The target is an orphan protein from Photobacterium.

Target sequence: MYKLLYMFLIISFPSFSLSMNNSLDKVKLLKVKQEYENQIHQCQLLENRKLKPINDPWLNTLPLERKKIILNELNNTALQRCVIKKEKDFTYKLMDYTAKTGDKLFLNSWLIFQSALYGESDNLLLTENEQENINRLTALPKYYYPFNIKSVT

Starting nanobody, numbered sequentially along the chain: QVQLVESGGGSVQAGGSLRLSCAASGRTSRIYAMAWFRQAPGKERENVAVIENLGGSTYYAESVKGRFTISRDNAKNTVYLQMNSLKPEDTAVYYCAADTLVTTGGKLNEDDLYWGQGTQVTVSS

Backbone model:
Amino acid sequence: MYKLLYMFLIISFPSFSLSMNNSLDKVKLLKVKQEYENQIHQCQLLENRKLKPINDPWLNTLPLERKKIILNELNNTALQRCVIKKEKDFTYKLMDYTAKTGDKLFLNSWLIFQSALYGESDNLLLTENEQENINRLTALPKYYYPFNIKSVT
Amino acid sequence: QVQLVESGGGSVQAGGSLRLSCAASGRTSRIYAMAWFRQAPGKERENVAVIENLGGSTYYAESVKGRFTISRDNAKNTVYLQMNSLKPEDTAVYYCAADTLVTTGGKLNEDDLYWGQGTQVTVSS
Repeated sequence: MYKLLYMFLIISFPSFSLSMNNSLDKVKLLKVKQEYENQIHQCQLLENRKLKPINDPWLNTLPLERKKIILNELNNTALQRCVIKKEKDFTYKLMDYTAKTGDKLFLNSWLIFQSALYGESDNLLLTENEQENINRLTALPKYYYPFNIKSVT
Repeated sequence: QVQLVESGGGSVQAGGSLRLSCAASGRTSRIYAMAWFRQAPGKERENVAVIENLGGSTYYAESVKGRFTISRDNAKNTVYLQMNSLKPEDTAVYYCAADTLVTTGGKLNEDDLYWGQGTQVTVSS
């Protein structure tokens, strides 16, 4: 038994070495994941930032419920901008990890996270005029960082 | 807003198994972790298990380690609690929770969670 098991361990040396390398690669990915998650947390804290009510002529033409939807989209854009540098670092390391190890667990969970985000964005059914005004508004200093939507409605 | 609907509760004999389900809907793109809590009569609500969305890391209360398994079906936006080797002391209302704030170490601030309505689990001797 042990002699045969010892021979299998020697024969499977590449498998053992690959398993050890996967553990180290996972630790590296988890470090970058933690940095990304820390940035998300910091960006979420900015959602407590209260702004004075906004006096934008175009926003004031919208029904209240549509105005809330547009303001939520502005905040989501600010959140994405706030995290993008760390997100790029994480997604780069994620692809590198997946390619080296063949472990798809993190990639699959990332794709589902992103699919939910894109589906919610598509369901807004933004018109060209709305998109043009969102592009204008998201560039303004007061909407550049995440904010409390209730504070501006 | 996030809505959570639990199912799968019921009565079972000690040593038996149950599988709880929790379906999430609404703004699921902002859910970073899901969890199961339980509250037995006369006791404080306690965290039973947590699963992180990204990477699927899991955390368990010591009282359920090795017996309970939290998992996620990504295609259905559904989280499960597989409860094996059930004991009478597992009798409680089980609540699903969703955390839209990123936190670390599987620790959740209960004041910031979205909650389901709960499902009863009764384990008889």

All structures and binding outcomes described here are computational predictions, and none comes from an experiment.

## Trial 1: Position 52

Against the starting design, E52D is predicted to leave the nanobody a poorer binder. In CDR2, E52 forms a salt bridge with target K33 while lying near the like-charged target E37. The shorter aspartate keeps both relationships, so local contacts do not explain the loss, although CDR1 gives up hydrogen bonds to target N72 and E120.

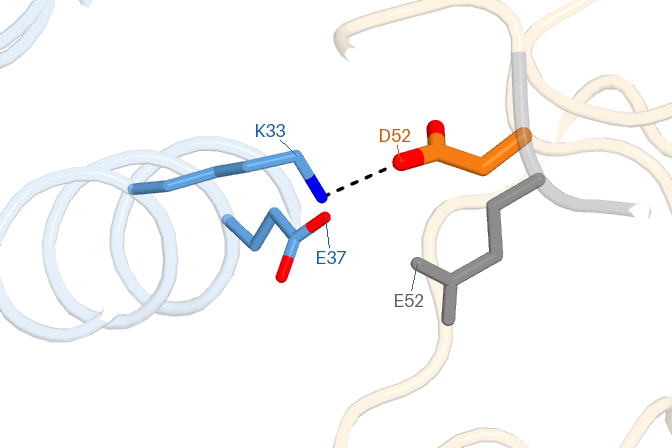
E52D beside target K33 and E37, with the old side chain gray, the new one orange and target residues blue. Throughout, dashed lines are the polar contacts of just the one model drawn; the text follows the consensus of the predictions, so the two can differ.

## Trial 2: Position 54

L54F probably makes a far worse binder. The CDR2 leucine rests against target K33, F90, S109 and W110, whereas the variant cannot be placed reliably. A rigid ring may fit this largely hydrophobic site poorly.

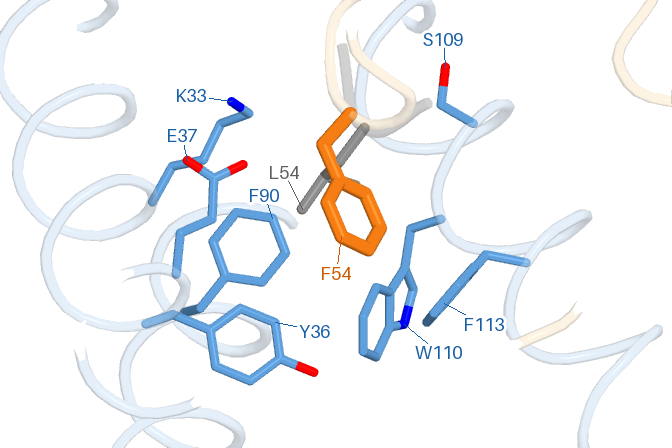
L54F among target K33, F90, W110 and F113.

## Trial 3: Position 102

Predicted binding for V102T is weaker than for the working design. In CDR3, V102 packs against target E37 and I40, and its backbone hydrogen-bonds to target H41 and Q44. Threonine retains all this and adds hydrogen bonds to the target backbone at E37 and H41. These may not repay the cost of stripping water from its hydroxyl.

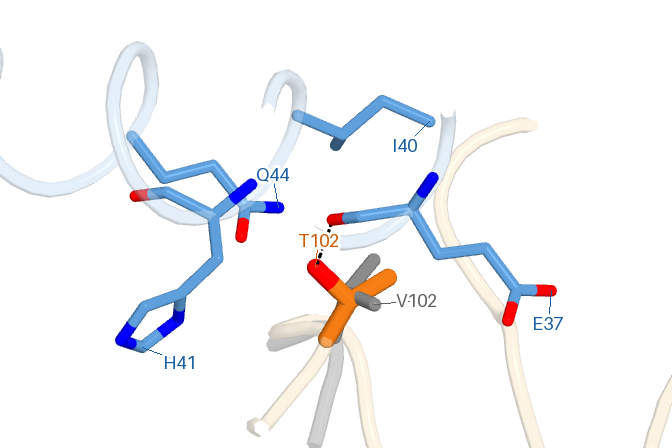
V102T with target E37, I40, H41 and Q44.

## Trial 4: Positions 29 and 101

S29A/L101V yields a binder expected to grip the target far less firmly. In CDR1, S29 touches target A116 and L117 and hydrogen-bonds to target E120, while L101 in CDR3 only grazes target Q44. The mutations remove a hydroxyl and shorten a hydrophobic side chain, but no dependable pose emerges and their effects cannot be separated.

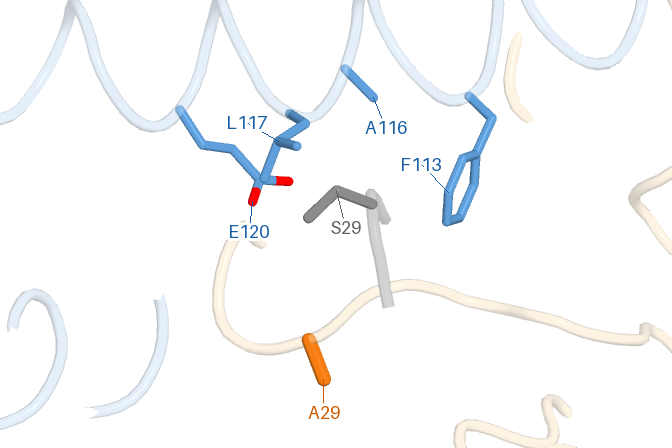
S29A overlaid on the earlier pose, near target A116, L117 and E120.

## Trial 5: Position 29

S29T is computed to be highly unfavorable for binding. Threonine keeps a hydroxyl that could bond to target E120 and adds only a methyl group, yet the binder's placement becomes uncertain. The contacts offer no clear explanation.

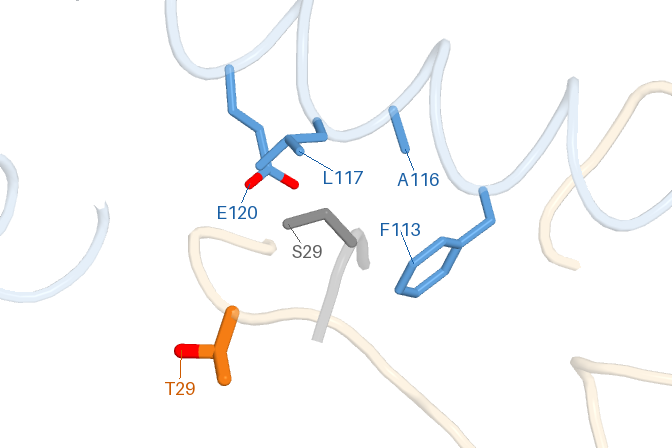
S29T overlaid on the earlier pose, near target A116, L117 and E120.

## Trial 6: Position 101

For L101F, the predicted verdict is a gain. Where leucine only brushed target Q44, phenylalanine lies against target H41, Q44 and L45. The broader ring plausibly covers surface that leucine left exposed. L101F enters the working design.

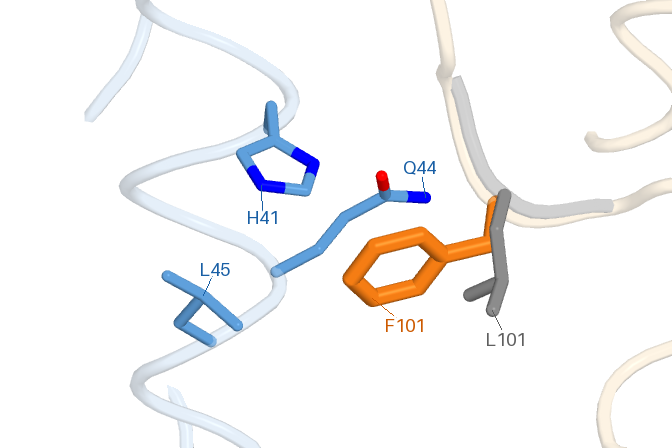
L101F with target H41, Q44 and L45.

## Trial 7: Position 55

G55L is predicted to improve on the working design. The CDR2 glycine offered only a backbone hydrogen bond to target S109. Leucine keeps it and reaches target L29, K33, F90, L94 and F106, apparently filling a vacant hydrophobic pocket. The neighboring binder L54 trades target F90 for Y36 and gains a backbone hydrogen bond to target W110. G55L is carried forward.

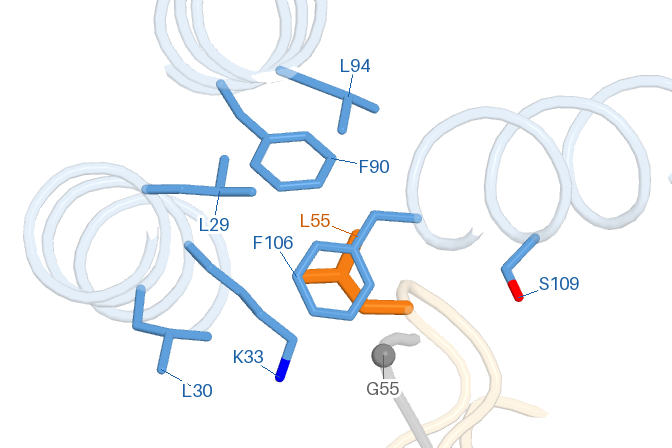
G55L among target L29, K33, F90, L94, F106 and S109.

## Trial 8: Positions 30 and 104

R30N/T104A probably produces a much worse binder. R30 in CDR1, initially paired with target E47, now only skims target N76 and L117, and T104 in CDR3 scarcely meets target Q34 and N38. The variant loses a positive charge and a hydroxyl and has no reliable pose, an effect that such faint contacts do not explain.

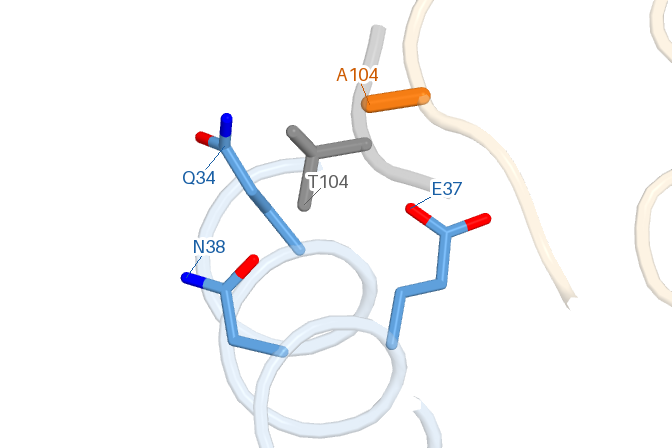
T104A overlaid on the earlier pose, near target Q34, E37 and N38.

## Trial 9: Position 54

With F101 and L55 present, modelled binding for L54F is far weaker than for the working design. Phenylalanine keeps leucine's packing against target K33, Y36, E37, W110 and F113 and adds I40. However, the backbone hydrogen bond to target W110 disappears, as do the contacts of binder S29 with target E120. The ring may gain surface at the expense of the surrounding fit.

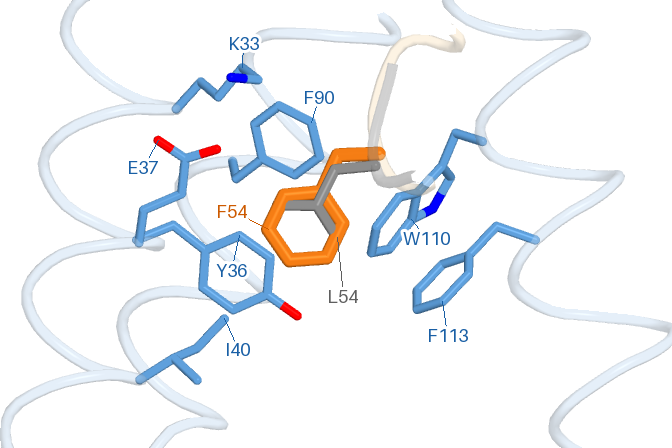
L54F among target K33, Y36, E37, I40, W110 and F113.

## Trial 10: Positions 32 and 54

Y32K/L54F gives a binder predicted to hold the target much less firmly, and its position is unresolved. In CDR1, Y32 packed against target I40 and F113, a nonpolar surface likely to suit lysine poorly. Since L54F is already very damaging alone, the lysine's own cost is unknown.

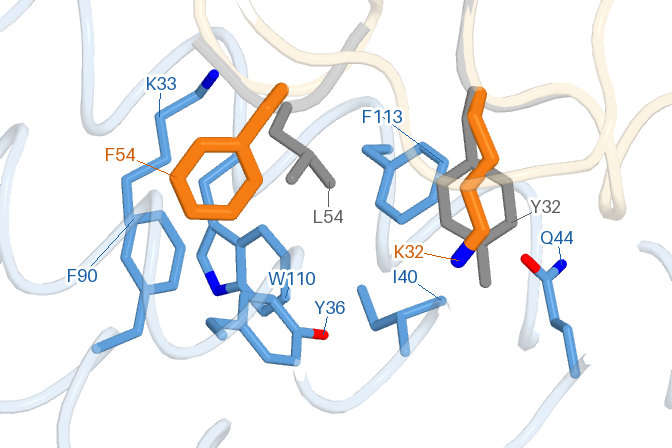
Y32K/L54F overlaid on the earlier pose, near target I40, W110 and F113.

## Trial 11: Positions 29 and 101

S29Y/F101S is expected to be unfavorable for binding. Tyrosine finds no lasting partner, whereas S29 touched target L117 and hydrogen-bonded to target E120. Serine at 101 hardly reaches target Q44, against which the phenylalanine packed. Either loss could contribute, and new packing of binder R30 against target F113 and L117 apparently does not compensate.

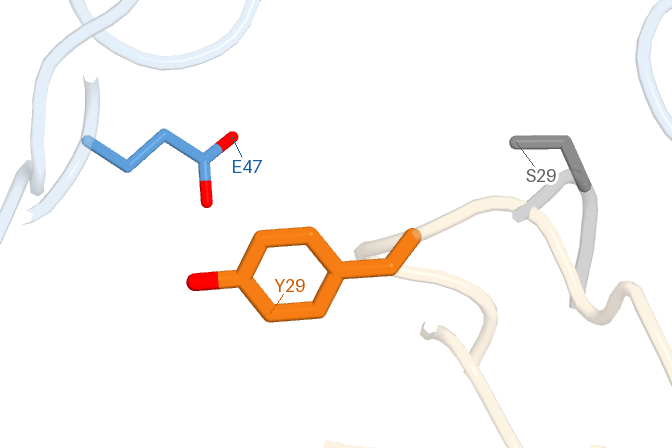
S29Y near target E47, with the earlier binder overlaid on the new pose.

## Trial 12: Positions 27 and 104

The computed verdict on R27T/T104P is a gain. In CDR1, R27 lay against target N72, while threonine only grazes target D122. Proline replaces the marginal contacts of T104 with packing against target H41 and may stiffen CDR3.

The pose also shifts. Binder S29 loses its contact with target L117 and its hydrogen bonds to target E120, while binder R30 gains a salt bridge to target E87, a hydrogen bond to Q114 and packing against F113. This new anchoring may explain the improvement, although neither mutation can be credited alone. Both join the working design.

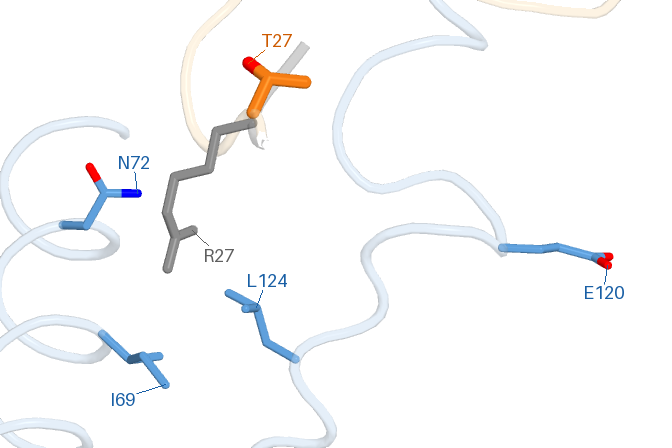
R27T with target I69, N72, E120 and L124.

## Trial 13: Position 30

R30S is predicted to leave the nanobody a far poorer binder, with no credible pose. Arginine lays its long chain against target F113 and L117 while its charged tip engages target E87 and Q114. Serine presumably lacks both the reach and the charge for this role.

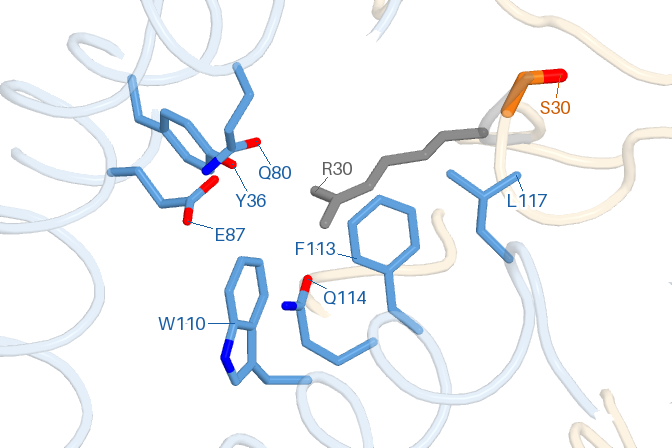
R30S overlaid on the earlier pose, near target E87, F113, Q114 and L117.

## Trial 14: Positions 54 and 102

L54F/V102I probably makes a worse binder. Isoleucine reproduces the contacts of V102, and F54 again adds target I40, this time retaining the backbone bond to target W110. Elsewhere, binder R30 loses its salt bridge to target E87. The earlier trials make F54 the likelier cause, but V102I is never tested alone.

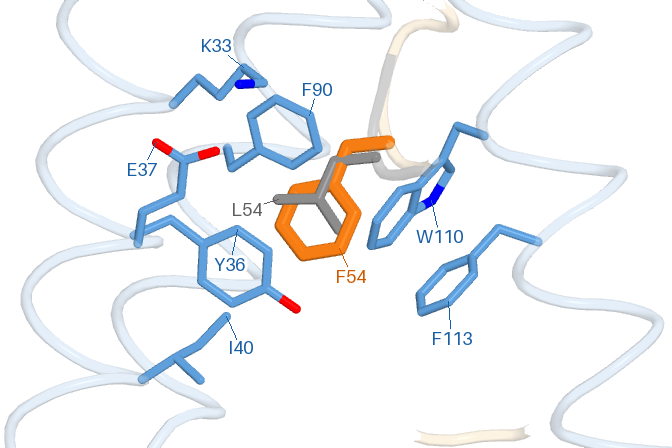
L54F among target Y36, I40, W110 and F113.

## Trial 15: Position 56

Predicted binding for G56L falls below that of the working design. The CDR2 glycine barely meets target S109, while leucine packs against target L105 and S109. Binder N53 gains a backbone hydrogen bond to target S109 but leaves target F113, and binder L55 and framework R72 each lose a hydrogen bond to target S109. The added bulk may displace a loop that was already well seated.

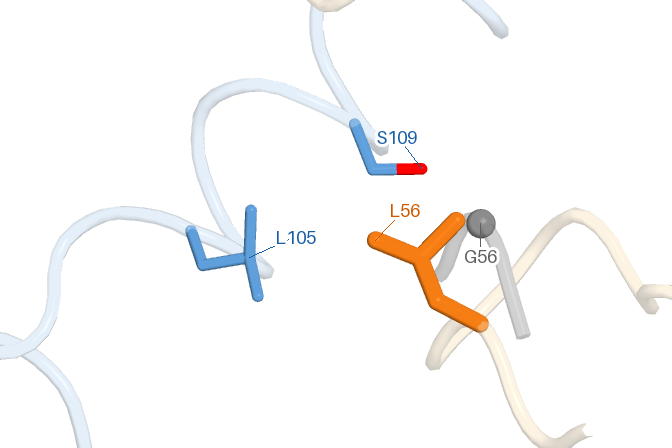
G56L with target L105 and S109.

## What the target favors

The best design, from trial 12, carries R27T/G55L/L101F/T104P. It has a confidently modelled interface and is predicted to bind far better than the starting nanobody.

Final sequence: QVQLVESGGGSVQAGGSLRLSCAASGTTSRIYAMAWFRQAPGKERENVAVIENLLGSTYYAESVKGRFTISRDNAKNTVYLQMNSLKPEDTAVYYCAADTFVTPGGKLNEDDLYWGQGTQVTVSS

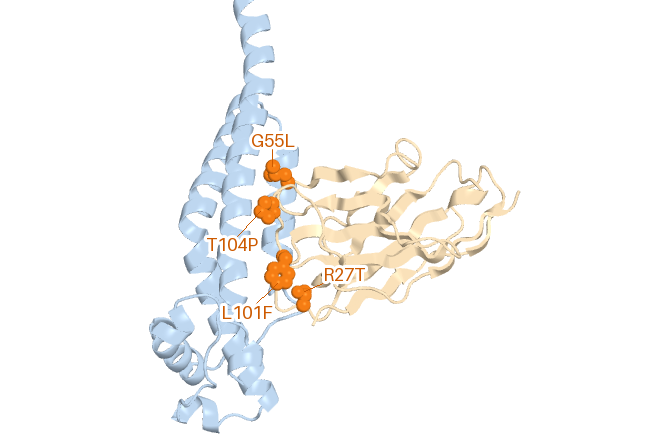
The final complex, with the target pale blue, the binder pale orange and side chains that differ from the start as orange spheres.

The predictions favor leucines at binder positions 54 and 55, the first against target Y36, W110 and F113 and the second in the pocket formed by target L29, F90 and F106, with glycine following at 56. They favor a long, positive arginine at 30 to reach target E87, and glutamate over aspartate at 52, opposite target K33. Binder Y32 covers target I40 and F113, and framework R72 and N74 meet target I112, although none of these three is tested alone.

In CDR3, the predictions favor an aromatic ring at 101 and nonpolar valine at 102, with the backbone of 100 and 102 bonding to target Q44. Proline at 104 and threonine at 27 are supported only as a pair.

The changes to avoid are phenylalanine at 54, leucine at 56, threonine at 102 and shortening R30. Every variant that replaces S29 also fares worse, though all precede the shift in pose. Added contacts appear to help where they fill vacant space, but offer no assurance when they disturb neighboring interactions or bury a polar group.